Mutating a nanobody against a phage protein

The starting nanobody covers a patch of a phage protein where a short strand runs through a loop into a helical turn, with a longer helix alongside. The patch mixes acidic side chains with aromatic, proline and aliphatic ones.

Target sequence: MHQNNLIYKGYRLTAKVSRAGGAIQLEAQPSGPVFTASITVVQAGAVQEGGDEYPVPQFAEGGFVYSPREAVHAAILHGREIVDGLTNTPS

Starting nanobody: EVQLLESGGGLVQAGDSLRLSCAASGRTSSIFDMGWFRQAPGKEREFVAAIYWRAGVAYYADSVKGRFTISRDNAKNTVYLQMNSLKPEDTAIYYCAAKLRGYSSSYYTPDTYNYWGQGTQVTVSS

Folding the sequences together gives this model.
């Protein structure tokens, strides 16, 4: 999970990966675990009481992936979109 | 404490447009995102769209992508849902919802939202 963070345009993005059983998708019956993630966005170097945690759309509606790496990748991509919105800049 | 007031619902024909509004009042500085859910008779309340209050990034359920647009006016503490190309399947009570900062859930389900409006009926006849 250490590769789960990145500094992007002055923000630290940290993917928070969750392992899930069948509770998230009742019809799915995978033989192994499934993964989702959220993304935490904190302005780097600021005096902070904490960052904001954002859902990742594909997971927020019940989707999942079969590897932690895929979950991290999806979360980080979404975090860059969030930061672009916060800074009013394109990626 | 946040109060949400929806408006703009009504009866329209398939293919028509409607615009819903949701005005937030009270302690609105704590809002993380605002969104819309809908509930058709005999179905569970389902996610439609949400927008992050600060970042302005919007999300849509697959069933409404390309037809619905969510937007915000932070000066008025109001979100809008522009609904184009309406279908009979869009018939539902539409609820505005607000999620507060510090909430850690990663899902767009009704139980992750802290405040709700009373709902506004949208009926689309064929």
């Amino acid at each position: 999970m250490h590769q789960n963070n990145l500094i992007y345009k002055g923000y630290r993005l940290t993917a928070k990966v969750s392992r899930a059983g069948g509770a998230i998708q009742l019809e799915a019956q995978p033989s192994g675990p499934v993964f989702t993630a959220s993304i935490t966005v904190v302005q780097a170097g600021a005096v902070q009481e904490g960052g904001d945690e954002y859902p990742v759309p594909q997971f927020a509606e019940g989707g999942f992936v079969y590897s932690p790496r895929e979950a991290v990748h999806a979360a980080i991509l979404h975090g860059r979109e969030i930061v672009d919105g916060l800074t009013n800049t394109p990626s | 404490e946040v109060q949400l007031l929806e408006s703009g619902g009504g009866l329209v024909q398939a293919g028509d447009s409607l615009r819903l509004s949701c005005a937030a009042s009270g302690r609105t500085s704590s809002i993380f995102d605002m969104g819309w859910f809908r509930q058709a008779p005999g179905k569970e309340r389902e996610f439609v769209a949400a927008i992050y209050w600060r970042a302005g990034v919007a999300y849509y359920a697959d069933s409404v992508k390309g037809r619905f647009t969510i937007s915000r006016d932070n000066a008025k503490n109001t979100v809008y849902l522009q609904m184009n190309s309406l279908k009979p399947e869009d018939t539902a009570i539409y609820y505005c919802a607000a999620k507060l900062r510090g909430y850690s859930s990663s899902y767009y389900t009704p139980d992750t939202y802290n405040y709700w409006g009373q709902g506004t009926q949208v009926t689309v006849s064929s």

Numbering is sequential along each chain, rather than by an antibody scheme. All structures and effects on binding here are computed, not measured. Each step mutates the current lead, the best design so far, and is compared with it.

Step 1. Y59T and Y108Q replace two binder tyrosines. Y59 in CDR2 packs on target P57 and H78 and hydrogen-bonds to H78, while Y108 in CDR3 lies against target P55 and A60. The variant ranks lower and has no reliable pose. Smaller polar side chains may cover these prolines poorly.

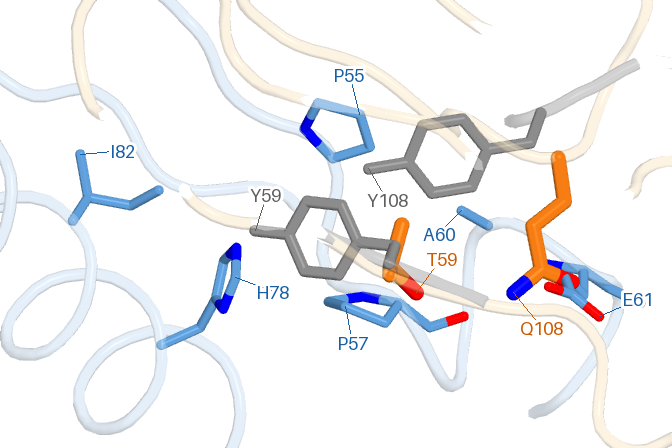
Y59T and Y108Q overlaid on the lead's pose near target P55, P57, A60 and H78, with old side chains gray, new ones orange and target residues blue. Only one of the repeated predictions is pictured each time, with dashes for its possible hydrogen bonds; the text follows the consensus of the predictions, so the two can differ.

Step 2. R101L and Y103I both fall in CDR3, where R101 forms a salt bridge with target D52 and Y103 has no steady target contact. The result is expected to be a weaker binder, and its placement is uncertain. Losing the charge pair is a plausible cause, though Y103I may contribute.

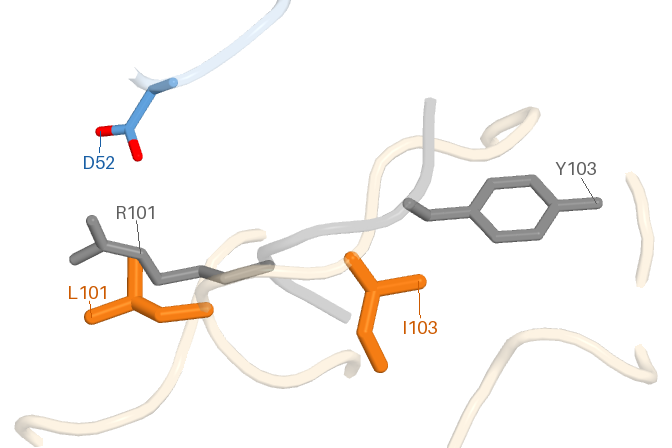
R101L and Y103I, shown with target D52.

Step 3. F32L changes a CDR1 residue resting on target D52 and Y54, and S106W changes a CDR3 serine that only grazes target P55. This design ranks far higher and becomes the current lead. L32 keeps both neighbors, while W106 spreads over target K16, V17, S18, A37 and S38 and hydrogen-bonds to E53. Binder Y52 also trades packing on target P55 for contact with H78, and binder A55 reaches target G85. The indole probably helps by covering new strand surface, but the leucine may share the credit.

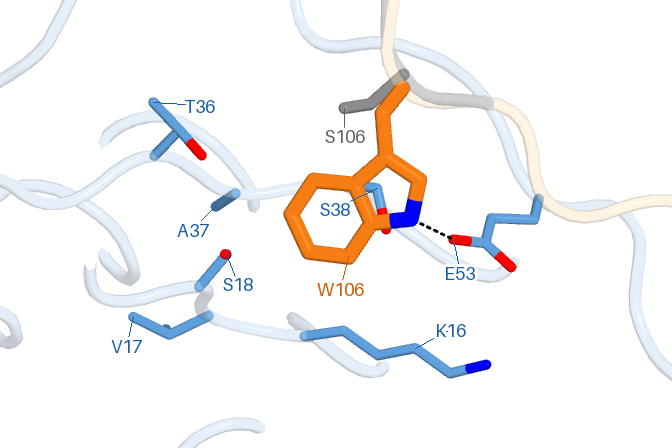
S106W with target K16, V17, S18, A37, S38 and E53.

Step 4. The mutations are V57T and Y108W. Binder V57 touches target E81, and Y108 packs on target P55 and A60, with a backbone hydrogen bond to A60. A much weaker binder is predicted. These contacts all survive and W108 adds target P57, so the contacts do not explain the drop.

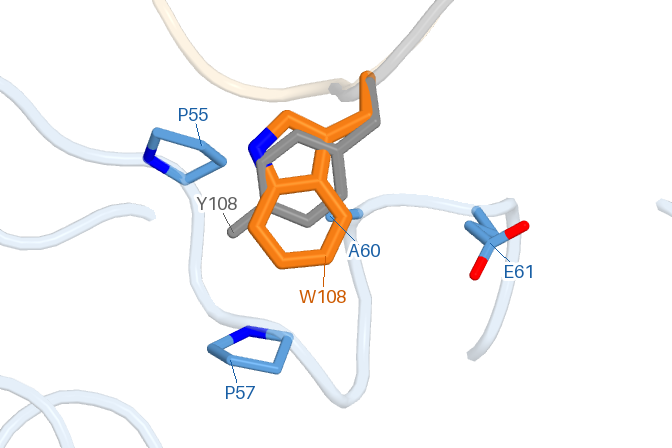
Y108W with target P55, P57, A60 and E61.

Step 5. Y52F and S105G each remove a binder hydroxyl. Y52 sits against target Y54, H78 and I82, hydrogen-bonding to H78 and the P55 backbone, while S105 brushes target S38 and E53 to P55. The pair ranks far lower, with no dependable pose. Phenylalanine cannot make those side-chain bonds and glycine may loosen CDR3, so either could be responsible.

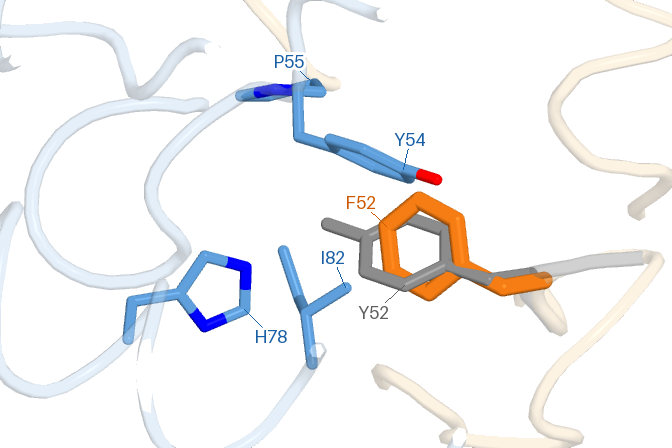
Y52F overlaid on the lead's pose beside target Y54, P55, H78 and I82.

Step 6. Y107L alters a CDR3 tyrosine that packs on target A60. The ranking falls sharply. L107 still reaches A60, but binder L32 loses target D52, framework F47 loses target E61, and binder Y59 loses its bond to target H78. These scattered losses suggest that the ring helps seat the whole nanobody.

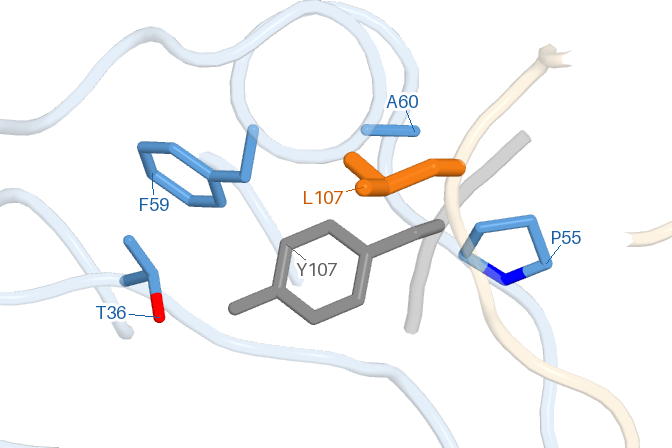
Y107L with target T36, P55, F59 and A60.

Step 7. Y52H and Y59I both lie in CDR2. Y52 has the contacts described in step 5, and Y59 packs on target P57 and H78 and hydrogen-bonds to H78 and E81. The variant is expected to be a stronger binder and takes over as the current lead. H52 keeps target Y54 and I82, and I59 keeps P57. The tyrosines' hydrogen bonds disappear, as does the backbone bond from binder Y108 to target A60. Those bonds seem dispensable here, and smaller side chains may fit better beside the helix.

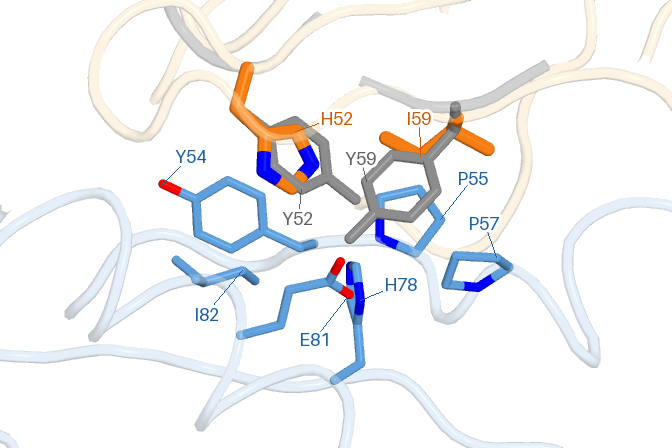
Y52H and Y59I with target Y54, P57, H78, E81 and I82.

Step 8. R101Y is paired with Y107L. Binder R101 packs and forms a salt bridge with target D52, and Y107 now touches target G22, A23, I24 and A60. This combination ranks far lower and finds no trustworthy pose. Y107L was already costly alone, so the price of losing the arginine is unclear.

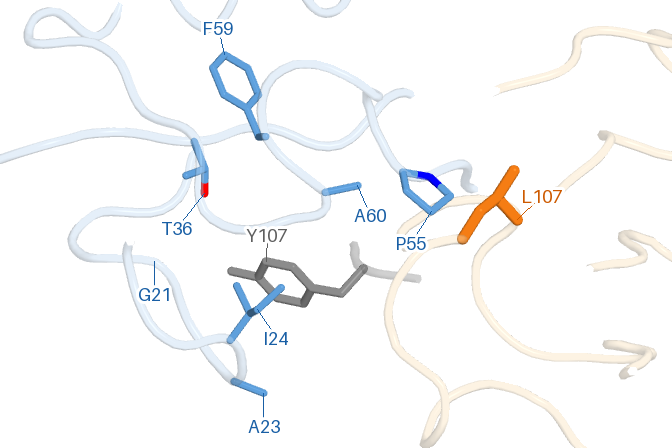
Y107L overlaid on the lead's pose near target A23, I24, F59 and A60.

Step 9. V57Y and S104N enlarge two binder residues, a valine against target E81 and a serine skimming target E53. Predicted binding is much weaker, and the pose is unresolved. Crowding at either site is possible.

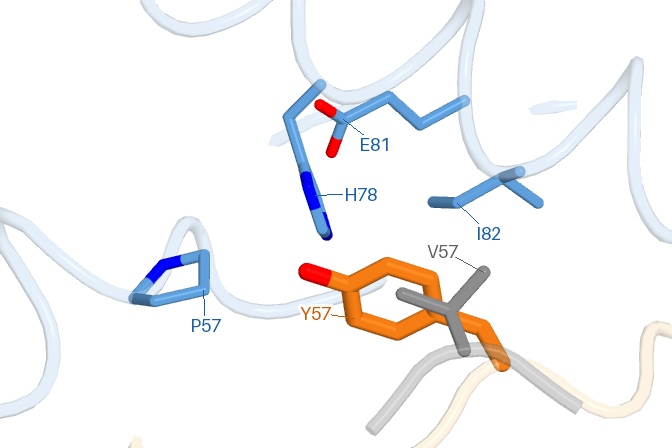
V57Y with target P57, H78, E81 and I82.

Step 10. H52Y restores the original tyrosine in place of a histidine packed on target Y54 and I82, and S105G removes a side chain now resting on target P55. The design drops far below the current lead. Y52 regains its packing and hydrogen bond with target H78, while G105 makes only glancing contact. Both steps containing S105G fare badly, which casts suspicion on the glycine without isolating it.

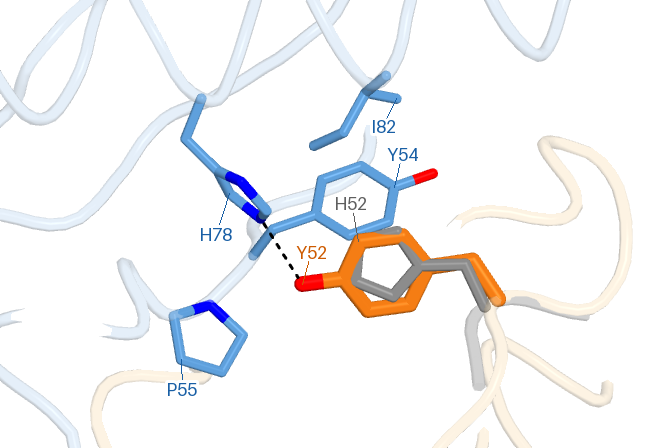
H52Y with target Y54, P55, H78 and I82.

Step 11. M34I changes a CDR1 residue with no steady target contact. It ranks higher and is carried forward in the current lead. I34 makes no steady contact either, so the interface offers no explanation. This position usually points into the nanobody core, where a branched side chain might steady the loops.

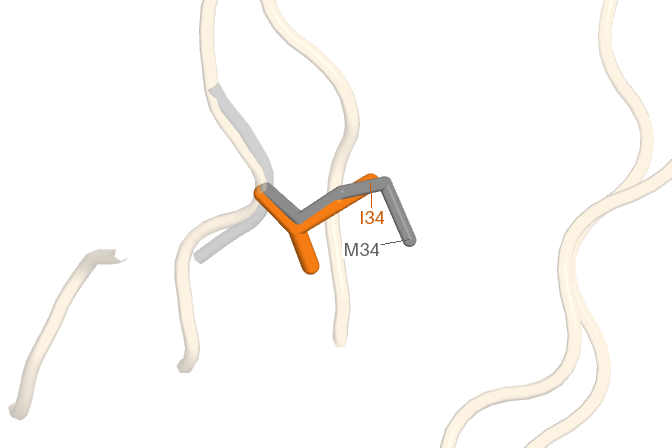
M34I, with no target residue close enough to draw.

Step 12. H52I and Y107H replace binder residues that pack on target Y54 and I82, and on target I24 and A60, respectively. The ranking is essentially unchanged, and the current lead stays. I52 keeps both neighbors, whereas H107 only brushes target P55 and A60. Position 52 seems to need packing more than polarity, and a flat ring may suffice at 107, although opposing effects could cancel.

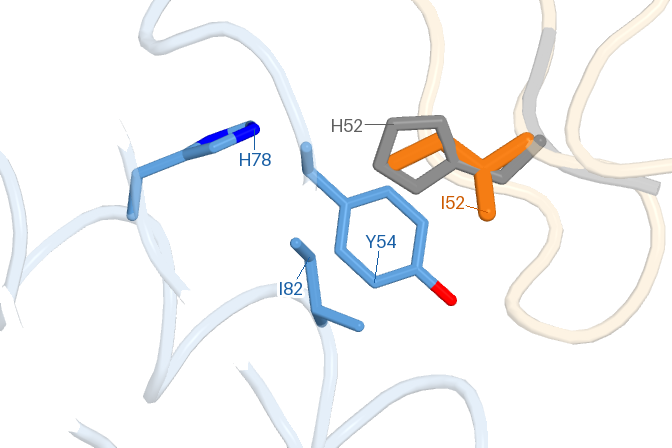
H52I with target Y54, H78 and I82.

Step 13. W106G and Y107G strip two CDR3 rings. W106 covers target K16, S18, A37 and S38 and bonds to E53, and Y107 lies on target I24 and A60. The variant is expected to bind more weakly. The glycines scarcely meet the target, binder F47 loses target E61, and binder R54 loses target L86. Less buried surface and a floppier loop are likely reasons.

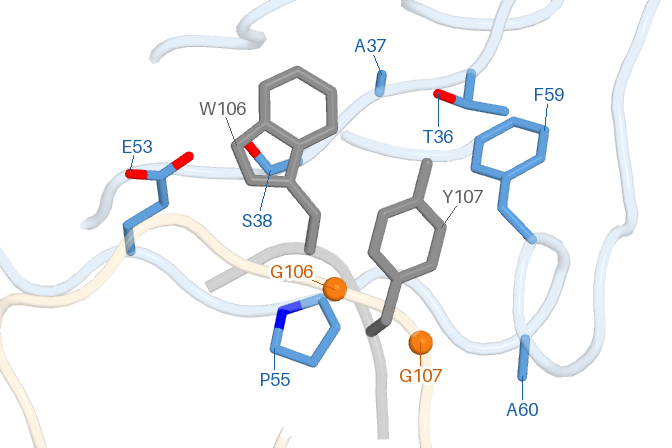
W106G and Y107G with target A37, S38, E53, P55 and A60.

Step 14. R54E comes with Y108L. Binder R54 in CDR2 forms a salt bridge with target D52 and packs on L86, while Y108 covers target P55 and A60. The design ranks far lower, without a credible pose. A glutamate near D52 would probably be repelled, and losing the ring may add to the cost.

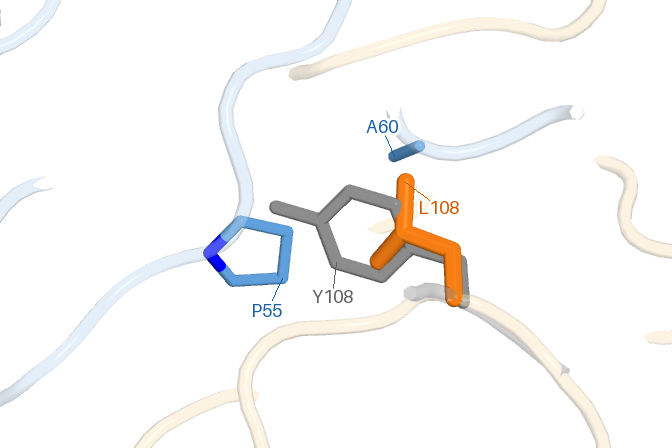
Y108L overlaid on the lead's pose beside target P55 and A60.

Step 15. L32E and S105Y alter the binder's contacts with target D52 and Y54, and with target P55, respectively. A much weaker binder is expected, and no pose is convincing. Another acid near D52 and a bulky ring at a serine site are both plausible liabilities.

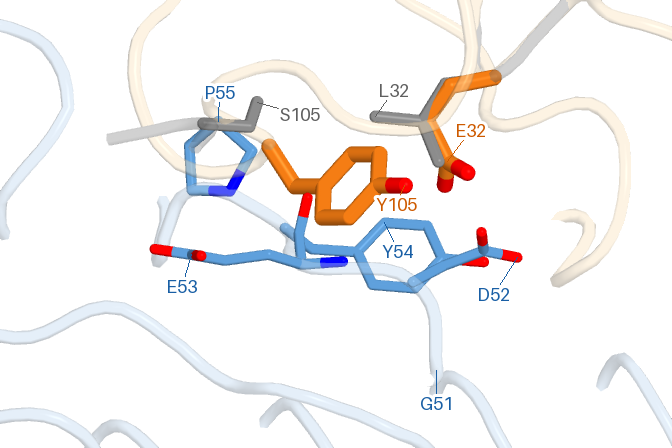
S105Y and L32E overlaid on the lead's pose along target D52, E53, Y54 and P55.

Step 16. L32F returns the original phenylalanine to the binder site against target D52 and Y54. It ranks far lower. F32 touches the same pair, and binder V57 gains target I82, but binder R101 loses its packing on target D52. This single mutation shows that the predictions prefer leucine here, perhaps because the ring crowds the area around D52.

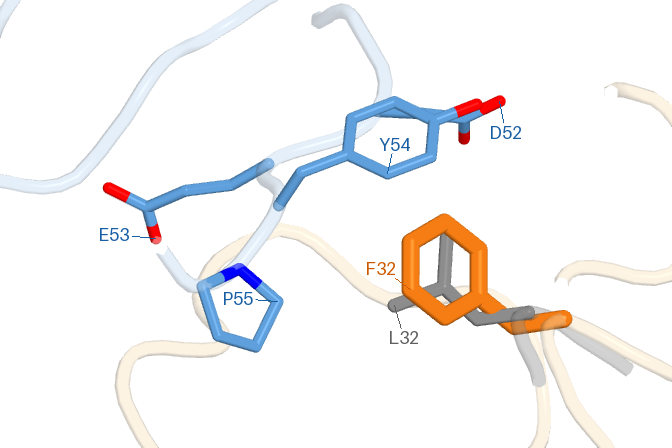
L32F with target D52, E53, Y54 and P55.

Step 17. L32Y and S105K replace the leucine on target D52 and Y54 and the serine on target P55. Predicted binding weakens greatly, and the pose cannot be assigned with confidence. This fits the poor showing of a ring at binder position 32, though the long lysine may also intrude.

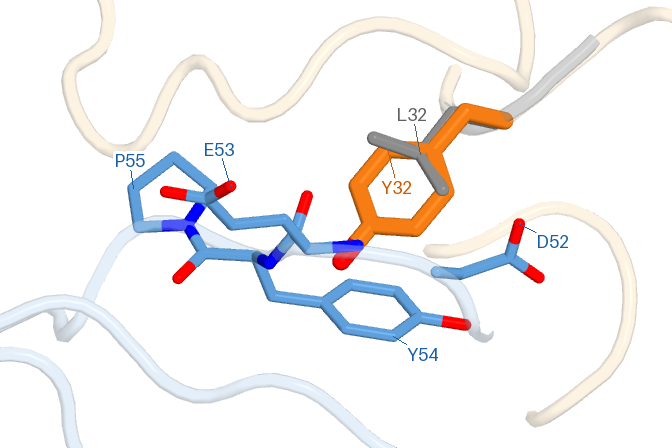
L32Y overlaid on the lead's pose near target D52, E53, Y54 and P55.

The best design is the lead from step 11, carrying F32L, M34I, Y52H, Y59I and S106W. It ranks far above the start, and its modelled interface is confident.

Final sequence: EVQLLESGGGLVQAGDSLRLSCAASGRTSSILDIGWFRQAPGKEREFVAAIHWRAGVAIYADSVKGRFTISRDNAKNTVYLQMNSLKPEDTAIYYCAAKLRGYSSWYYTPDTYNYWGQGTQVTVSS

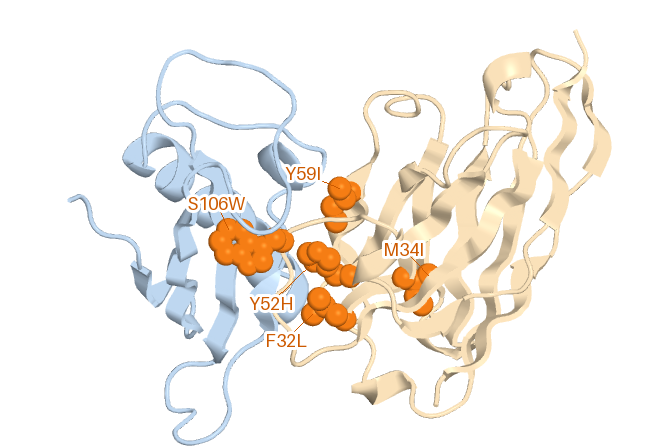
The final complex, with the target pale blue, the binder pale orange and side chains that differ from the start as orange spheres.

The predictions favor a binder that meets target D52 and Y54 with leucine at 32 and keeps arginines at 54 and 101 to pair with D52. Along the target's helical side, from P57 to E81, I82 and L86, they favor compact side chains: histidine or isoleucine at 52, alanine at 55, valine at 57 and isoleucine at 59. In CDR3 they favor a small serine at 105 against target P55, tryptophan at 106 across the strands, and tyrosines at 107 and 108 around target A60. Isoleucine at 34 helps without steady target contact.

Single mutations argue against phenylalanine at 32 and leucine at 107. Paired mutations, less conclusively, warn against acids near target D52, glycine or bulk at 105, and replacing Y108. Extra contacts or hydrogen bonds alone do not ensure stronger predicted binding.